Antibody replacements at the surface of a DEAD/DEAH box helicase

The target was an Actinomycetes DEAD/DEAH box helicase, possibly a single domain of it: MVLAAADPANAYGAALPWPEPPEGAGHKPGRKAGSLVVLVDGDLTLYMERGGKTLLAWPTDPEDPSLRAAAEALANAARAGALGTVTVERTNGVSALTSPLGRALESAGFNATPRGLRLRA

The starting binder was an antibody Fv: VH: QVQLQESGPGLVKPSETLSLTCTVSGYSISIGTWLGWIRQPPGKGLEWIGSILVGGPTFYNPSLKTRVTISVDTSKNQFSLKLSSVTAADTAVYYCARLKQDFRNYYSLSWPTPDIWGQGTMVTVSS VL: QSALTQPPSASGSPGQSVTISCTGTSSDVGNLDYASWYQQHPGKAPKLMIYEVSKRPSGVPDRFSGSKSGNTASLTVSGLQAEDEADYYCSSEENGEPTVFGGGTKLTVL

Predicted starting complex, target first:
């Protein structure tokens, strides 16, 4: 489920605290305008900064089913036109192209470019 | 101080495979390193061959994609170019390069840009 | 064929300024936010002179400057010197594809 970070249906940063950002990420989640969250079974799985380029991903194991589910949810939202063109450039402070999330995004239909993983609406 | 040096045969017969190695010194190739190959036919302009992100994907010039392979050997601190089925049109000076990718801002990355080049090596395709 | 168009030549006298243009085919295709410029003397490897439109690597004189307007990037060489005579190439991203080079501009110092 993809929600605005400030959406009342998102409990994180309101009724629930934000989880600690992954080590080395260099930014923190917040209920900021234009930021999104991806919830899998109610758990915060991805946080996307405004513009869709910089993400936090809490699952770090490339085999984690929640990572694949989150990538598919993001791809579905982009294909439905809800997000426009999405290019994921950075995940947890490093290039998305070398990250476990990047691999899951490719499997969900994102295409690699030198700047990151892209899906057009 | 980072240095790149191309090596390989300077003469390749038509239809064979051109094979070059770039040896990197003063820097260890690791996950997240961008590396690339560029060529220049005699008297002509520069042409990208391809680039590789170590631990990530490889990107090839579409006009060469069916014939080109770039690979990395981190244990030898080297990366390589193979170009199959060569013709006289593949005669060129071949450069290896390290590409730099910086953060442009909080939201985006720069495009990987060749900031360190090897000397270049001439490869002639001739019978 | 290059999606980045450069004039084939440019010239100027010592001490003058010369501007070399690099034009993409459209704002979406020729996104020049990442434009870079390379100087190449005969028989030598190219040297990065400008990246990210206007940034200079360490060791490049400030008389080399870059800018953009719309889908055109520009390299300006002020205080032109004899050693500036070289070929100049621009490059940038094109439709999210790998890096492409312009066709090159031969700069002659008169």
């Amino acid at each position: 489920m993809v929600l605005a970070a400030a959406d009342p249906a998102n409990a994180y940063g309101a009724a629930l605290p934000w989880p600690e950002p992954p080590e080395g990420a260099g930014h923190k989640p917040g209920r900021k305008a234009g930021s999104l969250v991806v919830l899998v079974d109610g758990d915060l799985t991805l946080y996307m900064e405004r513009g869709g380029k910089t993400l936090l991903a809490w699952p770090t194991d490339p085999e984690d089913p929640s990572l694949r589910a989150a990538a598919e949810a993001l791809a579905n939202a982009a294909r439905a036109g809800a997000l426009g063109t999405v290019t994921v450039e950075r995940t947890n402070g490093v290039s998305a192209l070398t990250s476990p999330l990047g691999r899951a995004l490719e499997s969900a239909g994102f295409n690699a470019t030198p700047r990151g993983l892209r899906l057009r609406a | 101080q980072v240095q790149l040096q191309e090596s390989g045969p300077g003469l390749v017969k038509p239809s064979e495979t051109l094979s070059l190695t770039c040896t990197v010194s003063g820097y260890s190739i690791s996950i997240g390193t961008w590396l690339g190959w560029i060529r220049q036919p005699p008297g002509k302009g520069l042409e990208w061959i391809g680039s590789i992100l170590v631990g990530g994907p490889t990107f090839y010039n579409p006009s060469l994609k069916t014939r080109v392979t770039i690979s990395v050997d981190t244990s030898k601190n080297q990366f390589s170019l193979k170009l199959s089925s060569v013709t006289a049109a593949d005669t060129a000076v071949y450069y290896c390069a390290r590409l730099k990718q910086d953060f442009r801002n909080y939201y985006s990355l720069s495009w990987p840009t060749p900031d360190i080049w090897g000397q270049g090596t001439m490869v002639t395709v001739s019978s | 064929q290059s999606a980045l168009t450069q004039p084939p030549s440019a010239s100027g006298s010592p001490g003058q300024s010369v501007t070399i243009s690099c034009t993409g085919t459209s704002s979406d295709v020729g996104n020049l936010d990442y434009a870079s410029w390379y100087q190449q003397h005969p028989g030598k490897a190219p040297k990065l002179m400008i990246y990210e439109v206007s940034k200079r690597p360490s060791g490049v004189p400030d008389r080399f400057s870059g800018s953009k307007s719309g889908n055109t990037a520009s390299l300006t060489v002020s205080g032109l010197q004899a050693e500036d005579e070289a070929d100049y190439y621009c490059s940038s991203e094109e439709n999210g594809e790998p890096t492409v080079f312009g066709g090159g501009t031969k700069l002659t110092v008169l």

Antibody residues carry H: for the heavy chain or L: for the light, numbered sequentially along each chain, and target residues have no prefix. At the site, heavy CDR1 and CDR2 lay against Leu97, Thr98 and the stretch from Ala112 to Pro114. Heavy CDR3 reached a more polar region including His27, Glu49, Thr54, Glu89 and Arg90, and both chains met Arg115. Every structure and binding outcome here was computed, and none was measured.

The first design changed H:glycine 56 to histidine and was predicted to diminish binding. The glycine had only grazed Leu97 and Thr98, whereas histidine packed on Leu97 and hydrogen bonded to Glu106. However, H:Trp34 lost Leu97, and H:Pro57 lost Leu97 and Ala112, suggesting that the ring displaced useful neighbors. The starting antibody remained the baseline.

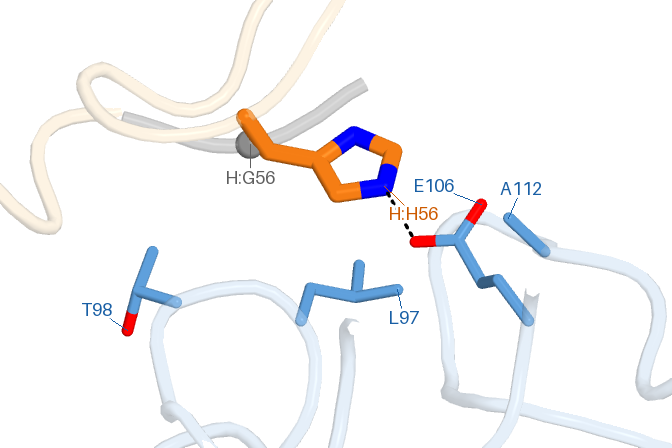
H:glycine 56 to histidine near Leu97, Thr98, Glu106 and Ala112, with the old side chain gray, the new one orange and target residues blue. Each close-up shows one of several predicted models, with close polar atoms joined by dashes; a bond that most other predictions lack is treated as absent in the text.

Replacing H:asparagine 105 with aspartate was predicted to boost binding. Neither residue held a steady target contact, although H:Leu109 gained packing on Ser95. The contacts offered little explanation, so the effect may have been indirect. This design became the baseline.

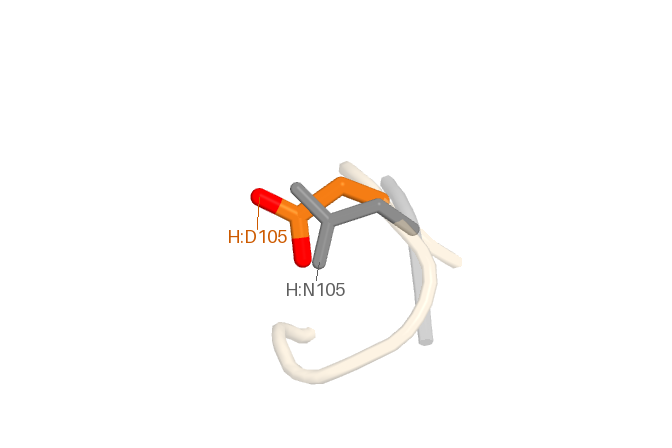
H:asparagine 105 to aspartate, with no target residue close enough to draw.

With H:aspartate 102 to asparagine, predicted binding was reduced. This position had no steady contact before or after, but H:Pro57 left Ala112 and H:Leu109 left Ser95. Removing the charge may have shifted how the antibody sat. The replacement was set aside.

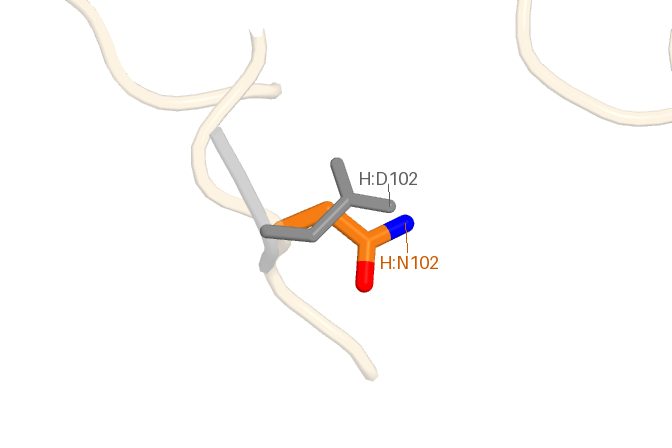
H:aspartate 102 to asparagine, with no target residue in range.

H:tyrosine 106 to phenylalanine was predicted to be neutral. The ring still packed on His27, now also touched Glu49, and the backbone kept its hydrogen bond to Arg90. The hydroxyl therefore seemed dispensable, though the baseline kept tyrosine.

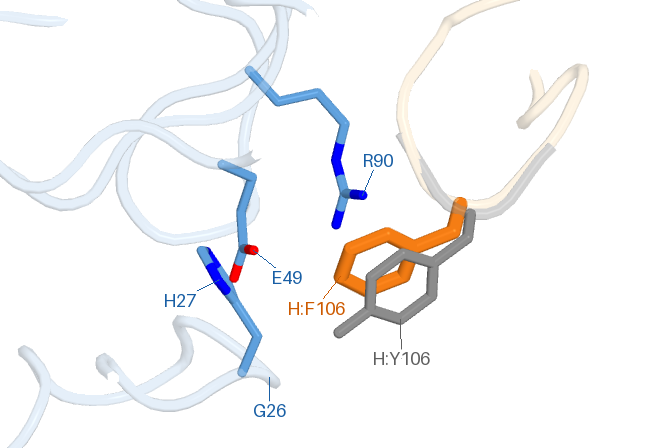
H:tyrosine 106 to phenylalanine beside His27, Glu49 and Arg90.

Together, H:tyrosine 107 to leucine and H:leucine 109 to serine were predicted to be beneficial. H:Leu107 retained packing on Glu49 but lost the backbone bond to Thr54. Position 109 traded packing on Glu89, Arg90 and Ser95 for hydrogen bonds to Lys53 and Glu89, and H:Ser108 gained a backbone bond to Arg90. A small hydroxyl plausibly suited these charged neighbors, but neither replacement was tested alone. Both entered the baseline.

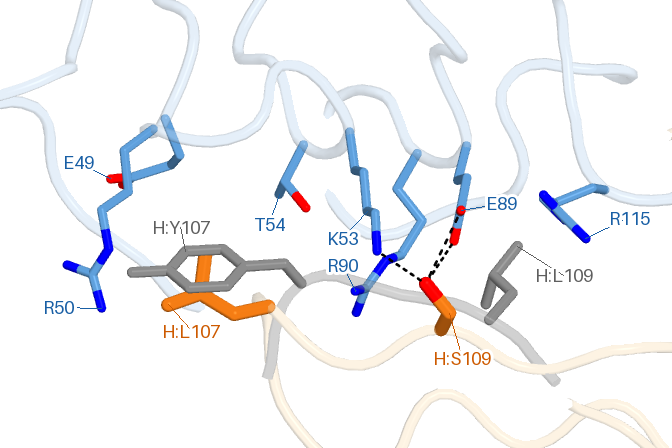
H:tyrosine 107 to leucine and H:leucine 109 to serine among Glu49, Lys53, Thr54, Glu89 and Arg90.

The next design combined H:aspartate 105 to tryptophan, H:tyrosine 106 to aspartate and L:glutamate 93 to glutamine, and predicted binding was reduced. In the baseline, H:Tyr106 packed on His27, Glu49 and Thr54. H:Trp105 took over part of that role, while H:Asp106 lost steady contact, perhaps repelled by Glu49. Backbone bonds from H:105, H:106 and H:108 to Arg90 disappeared, as did the salt bridge from L:93 to Arg115. None of the three was kept.

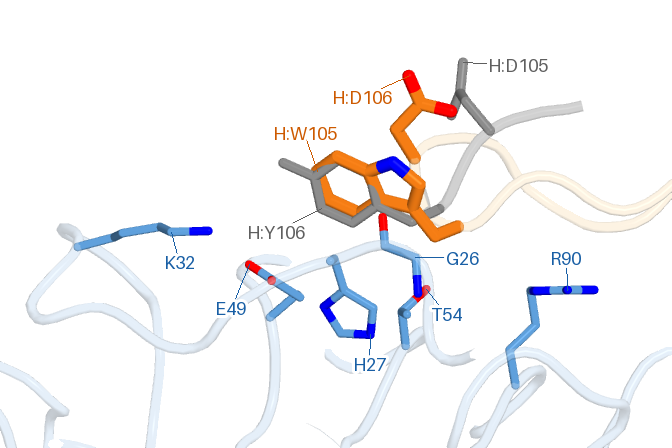
H:aspartate 105 to tryptophan and H:tyrosine 106 to aspartate near His27, Glu49, Thr54 and Arg90.

On its own, L:glutamate 93 to glutamine left predicted binding unchanged. The salt bridge to Arg115 again vanished, apparently at little cost, which pointed to the heavy chain replacements as the likelier cause of the previous loss. Glutamate stayed.

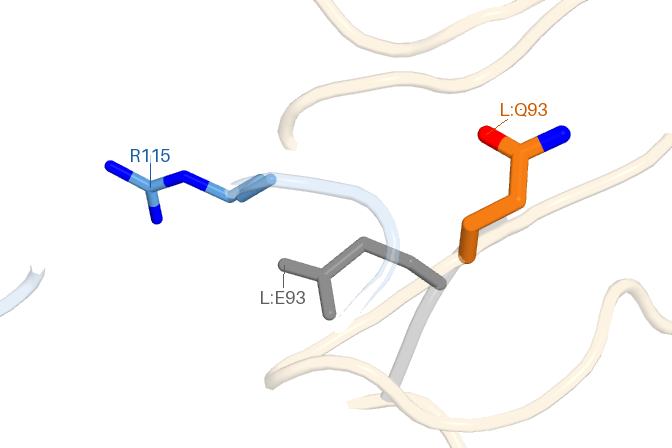
L:glutamate 93 to glutamine beside Arg115.

L:asparagine 31 to glycine was predicted to be neutral. Neither residue engaged the target steadily, so removing the side chain sacrificed no contact. The baseline stood.

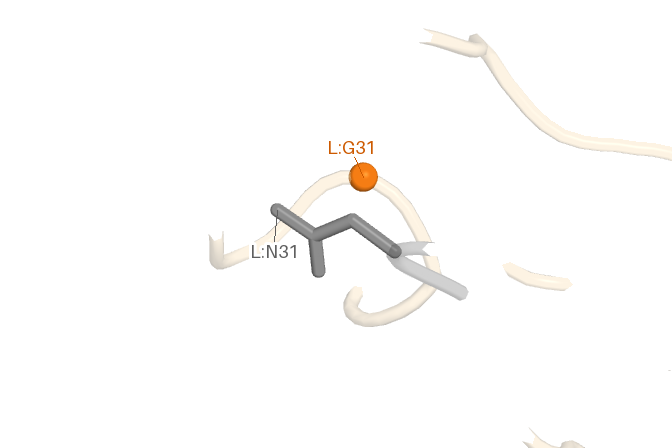
L:asparagine 31 to glycine, with no target residue near enough to show.

H:leucine 53 to glutamate, H:serine 109 to leucine and H:tryptophan 111 to aspartate were together predicted to diminish binding sharply. H:Glu53 hydrogen bonded to Ser95 but gave up Leu97, and H:Asp111 kept Arg115 but gave up Pro114. H:Leu109 returned to packing on Glu89 and Arg90 and lost the bond to Lys53. Placing carboxylates where nonpolar side chains had covered nonpolar surface was a likely cost, although individual shares were unknown. The design was discarded.

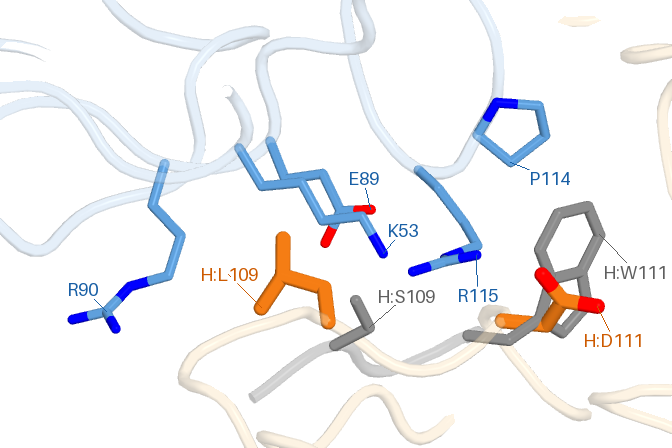
H:serine 109 to leucine and H:tryptophan 111 to aspartate near Lys53, Glu89, Arg90, Pro114 and Arg115.

With H:glycine 32 to asparagine, H:aspartate 102 to asparagine and L:proline 98 to isoleucine, predicted binding was improved. Where glycine had scarcely reached Thr98, H:Asn32 packed against it and formed a hydrogen bond, a natural pairing of amide and hydroxyl. The other two positions still lacked steady contacts, but L:Glu97 gained packing and a salt bridge with Arg118. H:Asn102 had been unfavorable alone in an earlier baseline, so it may simply have been carried along. All three entered the baseline, with the credit unresolved.

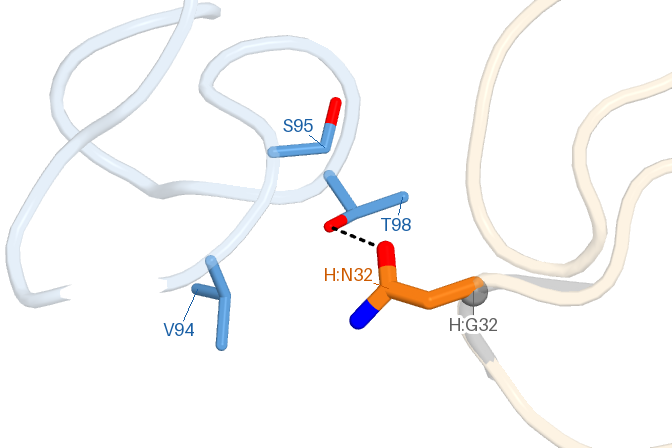
H:glycine 32 to asparagine beside Val94, Ser95 and Thr98.

H:tryptophan 111 to phenylalanine left predicted binding unchanged. The smaller ring kept Pro114 but lost Arg115, while H:Pro112 gained packing on Pro114. Either aromatic seemed able to cover the proline, and tryptophan was retained.

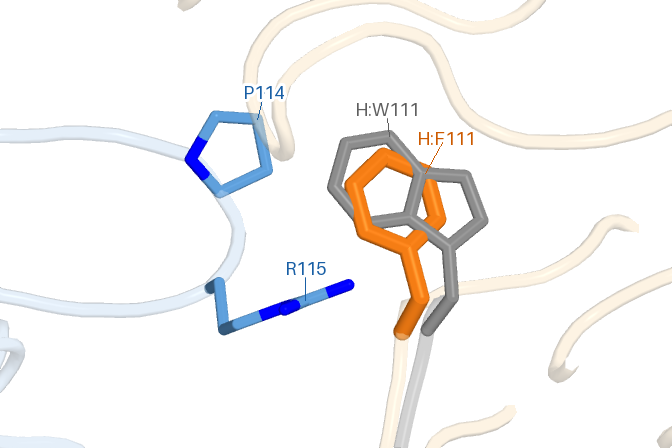
H:tryptophan 111 to phenylalanine against Pro114 and Arg115.

Combining H:asparagine 32 to aspartate, H:serine 109 to glycine and H:tryptophan 111 to phenylalanine was predicted to be deleterious. H:Asp32 still bonded to Thr98 but no longer packed on it, and H:Gly109 lost the serine's bond to Glu89. H:Phe111 touched both Pro114 and Arg115 and had been neutral alone, so suspicion fell on the other two. The baseline was kept.

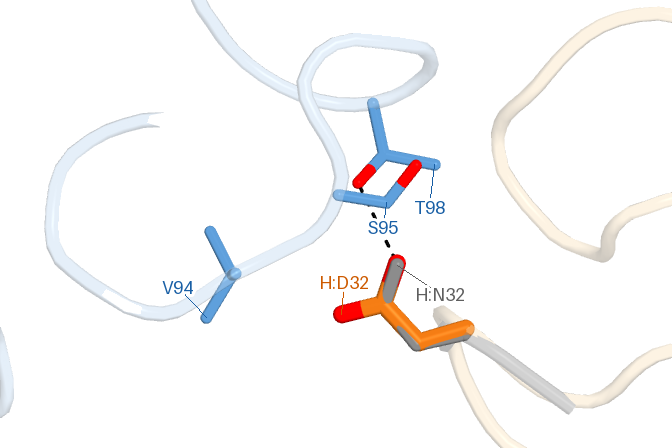
H:asparagine 32 to aspartate near Val94, Ser95 and Thr98.

Changing H:proline 57 to valine was predicted to diminish binding. Valine packed on Ala112 instead of Leu97. The proline's ring may have mattered both for covering Leu97 and for holding the loop's shape, and it stayed in place.

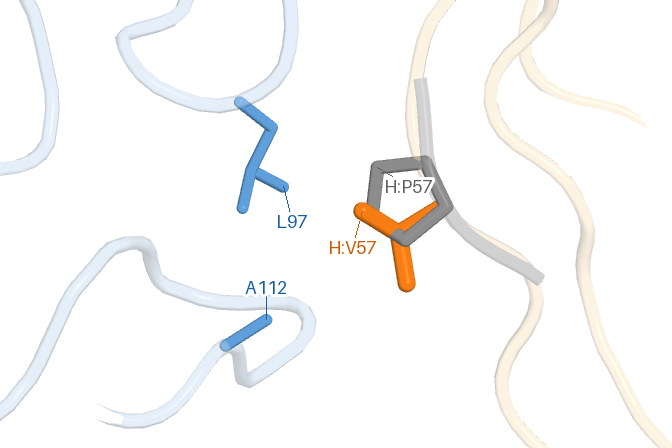
H:proline 57 to valine near Leu97 and Ala112.

For H:glycine 56 to proline, H:tyrosine 106 to leucine and L:glutamate 97 to aspartate, predicted binding was reduced. H:Pro56 lost the glycine's faint touch on Leu97 and Thr98. H:Leu106 still packed on His27 and Glu49 but lost its backbone bond to Arg90. The shorter L:Asp97 kept the salt bridge to Arg118 without the packing. Any of these losses could have contributed, and the set was dropped.

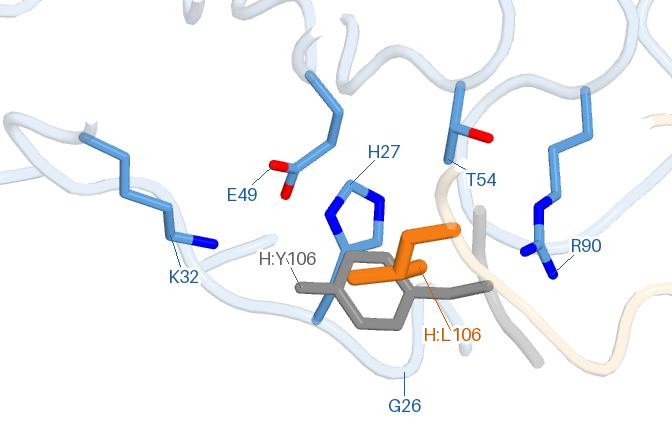
H:tyrosine 106 to leucine near His27, Glu49, Thr54 and Arg90.

H:asparagine 32 to serine, H:glycine 55 to leucine and H:leucine 107 to tryptophan were together predicted to be strongly deleterious. H:Ser32 lost the bond to Thr98, H:Leu55 only brushed Leu97 and Thr98, and H:Trp107 packed on His27 and Thr54 instead of Glu49. H:Trp34 and H:Phe59 both lost Leu97, and H:Asp105 lost its backbone bond to Arg90. The added bulk may have unseated both regions, and the baseline stood.

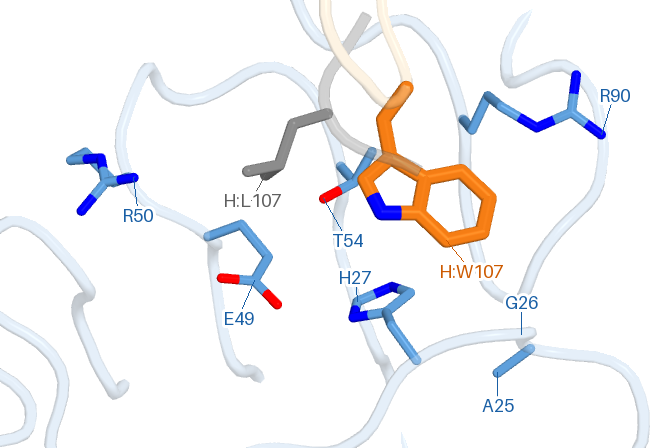
H:leucine 107 to tryptophan near His27, Glu49, Thr54 and Arg90.

The best design therefore carried H:Asn32, H:Asn102, H:Asp105, H:Leu107, H:Ser109 and L:Ile98. Its predicted binding was greatly improved over the start, and its interface was modelled with confidence.

Its sequence was: VH: QVQLQESGPGLVKPSETLSLTCTVSGYSISINTWLGWIRQPPGKGLEWIGSILVGGPTFYNPSLKTRVTISVDTSKNQFSLKLSSVTAADTAVYYCARLKQNFRDYLSSSWPTPDIWGQGTMVTVSS VL: QSALTQPPSASGSPGQSVTISCTGTSSDVGNLDYASWYQQHPGKAPKLMIYEVSKRPSGVPDRFSGSKSGNTASLTVSGLQAEDEADYYCSSEENGEITVFGGGTKLTVL

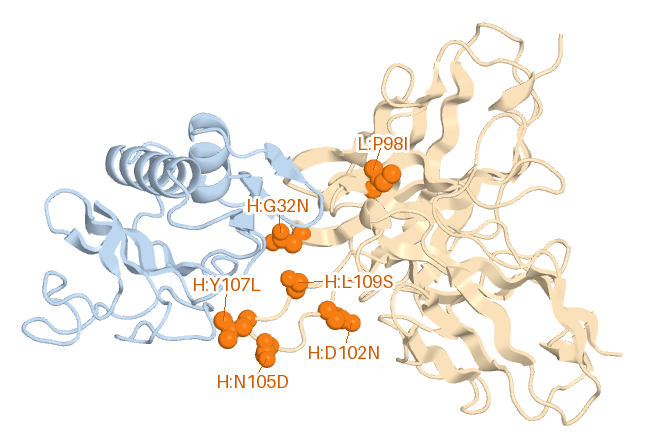
The final complex, with the target pale blue, the antibody pale orange and side chains that differ from the start as orange spheres.

Overall, the predictions favored nonpolar cover for Leu97, Thr98 and Pro114, supplied by H:Ile31, H:Trp34, H:Leu53, H:Pro57, H:Phe59 and an aromatic at H:111. In the polar region, they favored aspartate at H:105, an aromatic at H:106 against His27, and a loop that offered backbone hydrogen bonds to Arg90. With support only from combined replacements, they also favored asparagine at H:32 for Thr98, leucine at H:107 for Glu49 and serine at H:109 for Glu89. L:Glu97 paired with Arg118, while the salt bridge from L:Glu93 to Arg115 appeared optional. The changes to avoid, by these predictions, were losing the proline at H:57 or the glycine at H:56 and, less certainly, adding bulk at H:55 or putting acidic side chains at H:53, H:106 or H:111.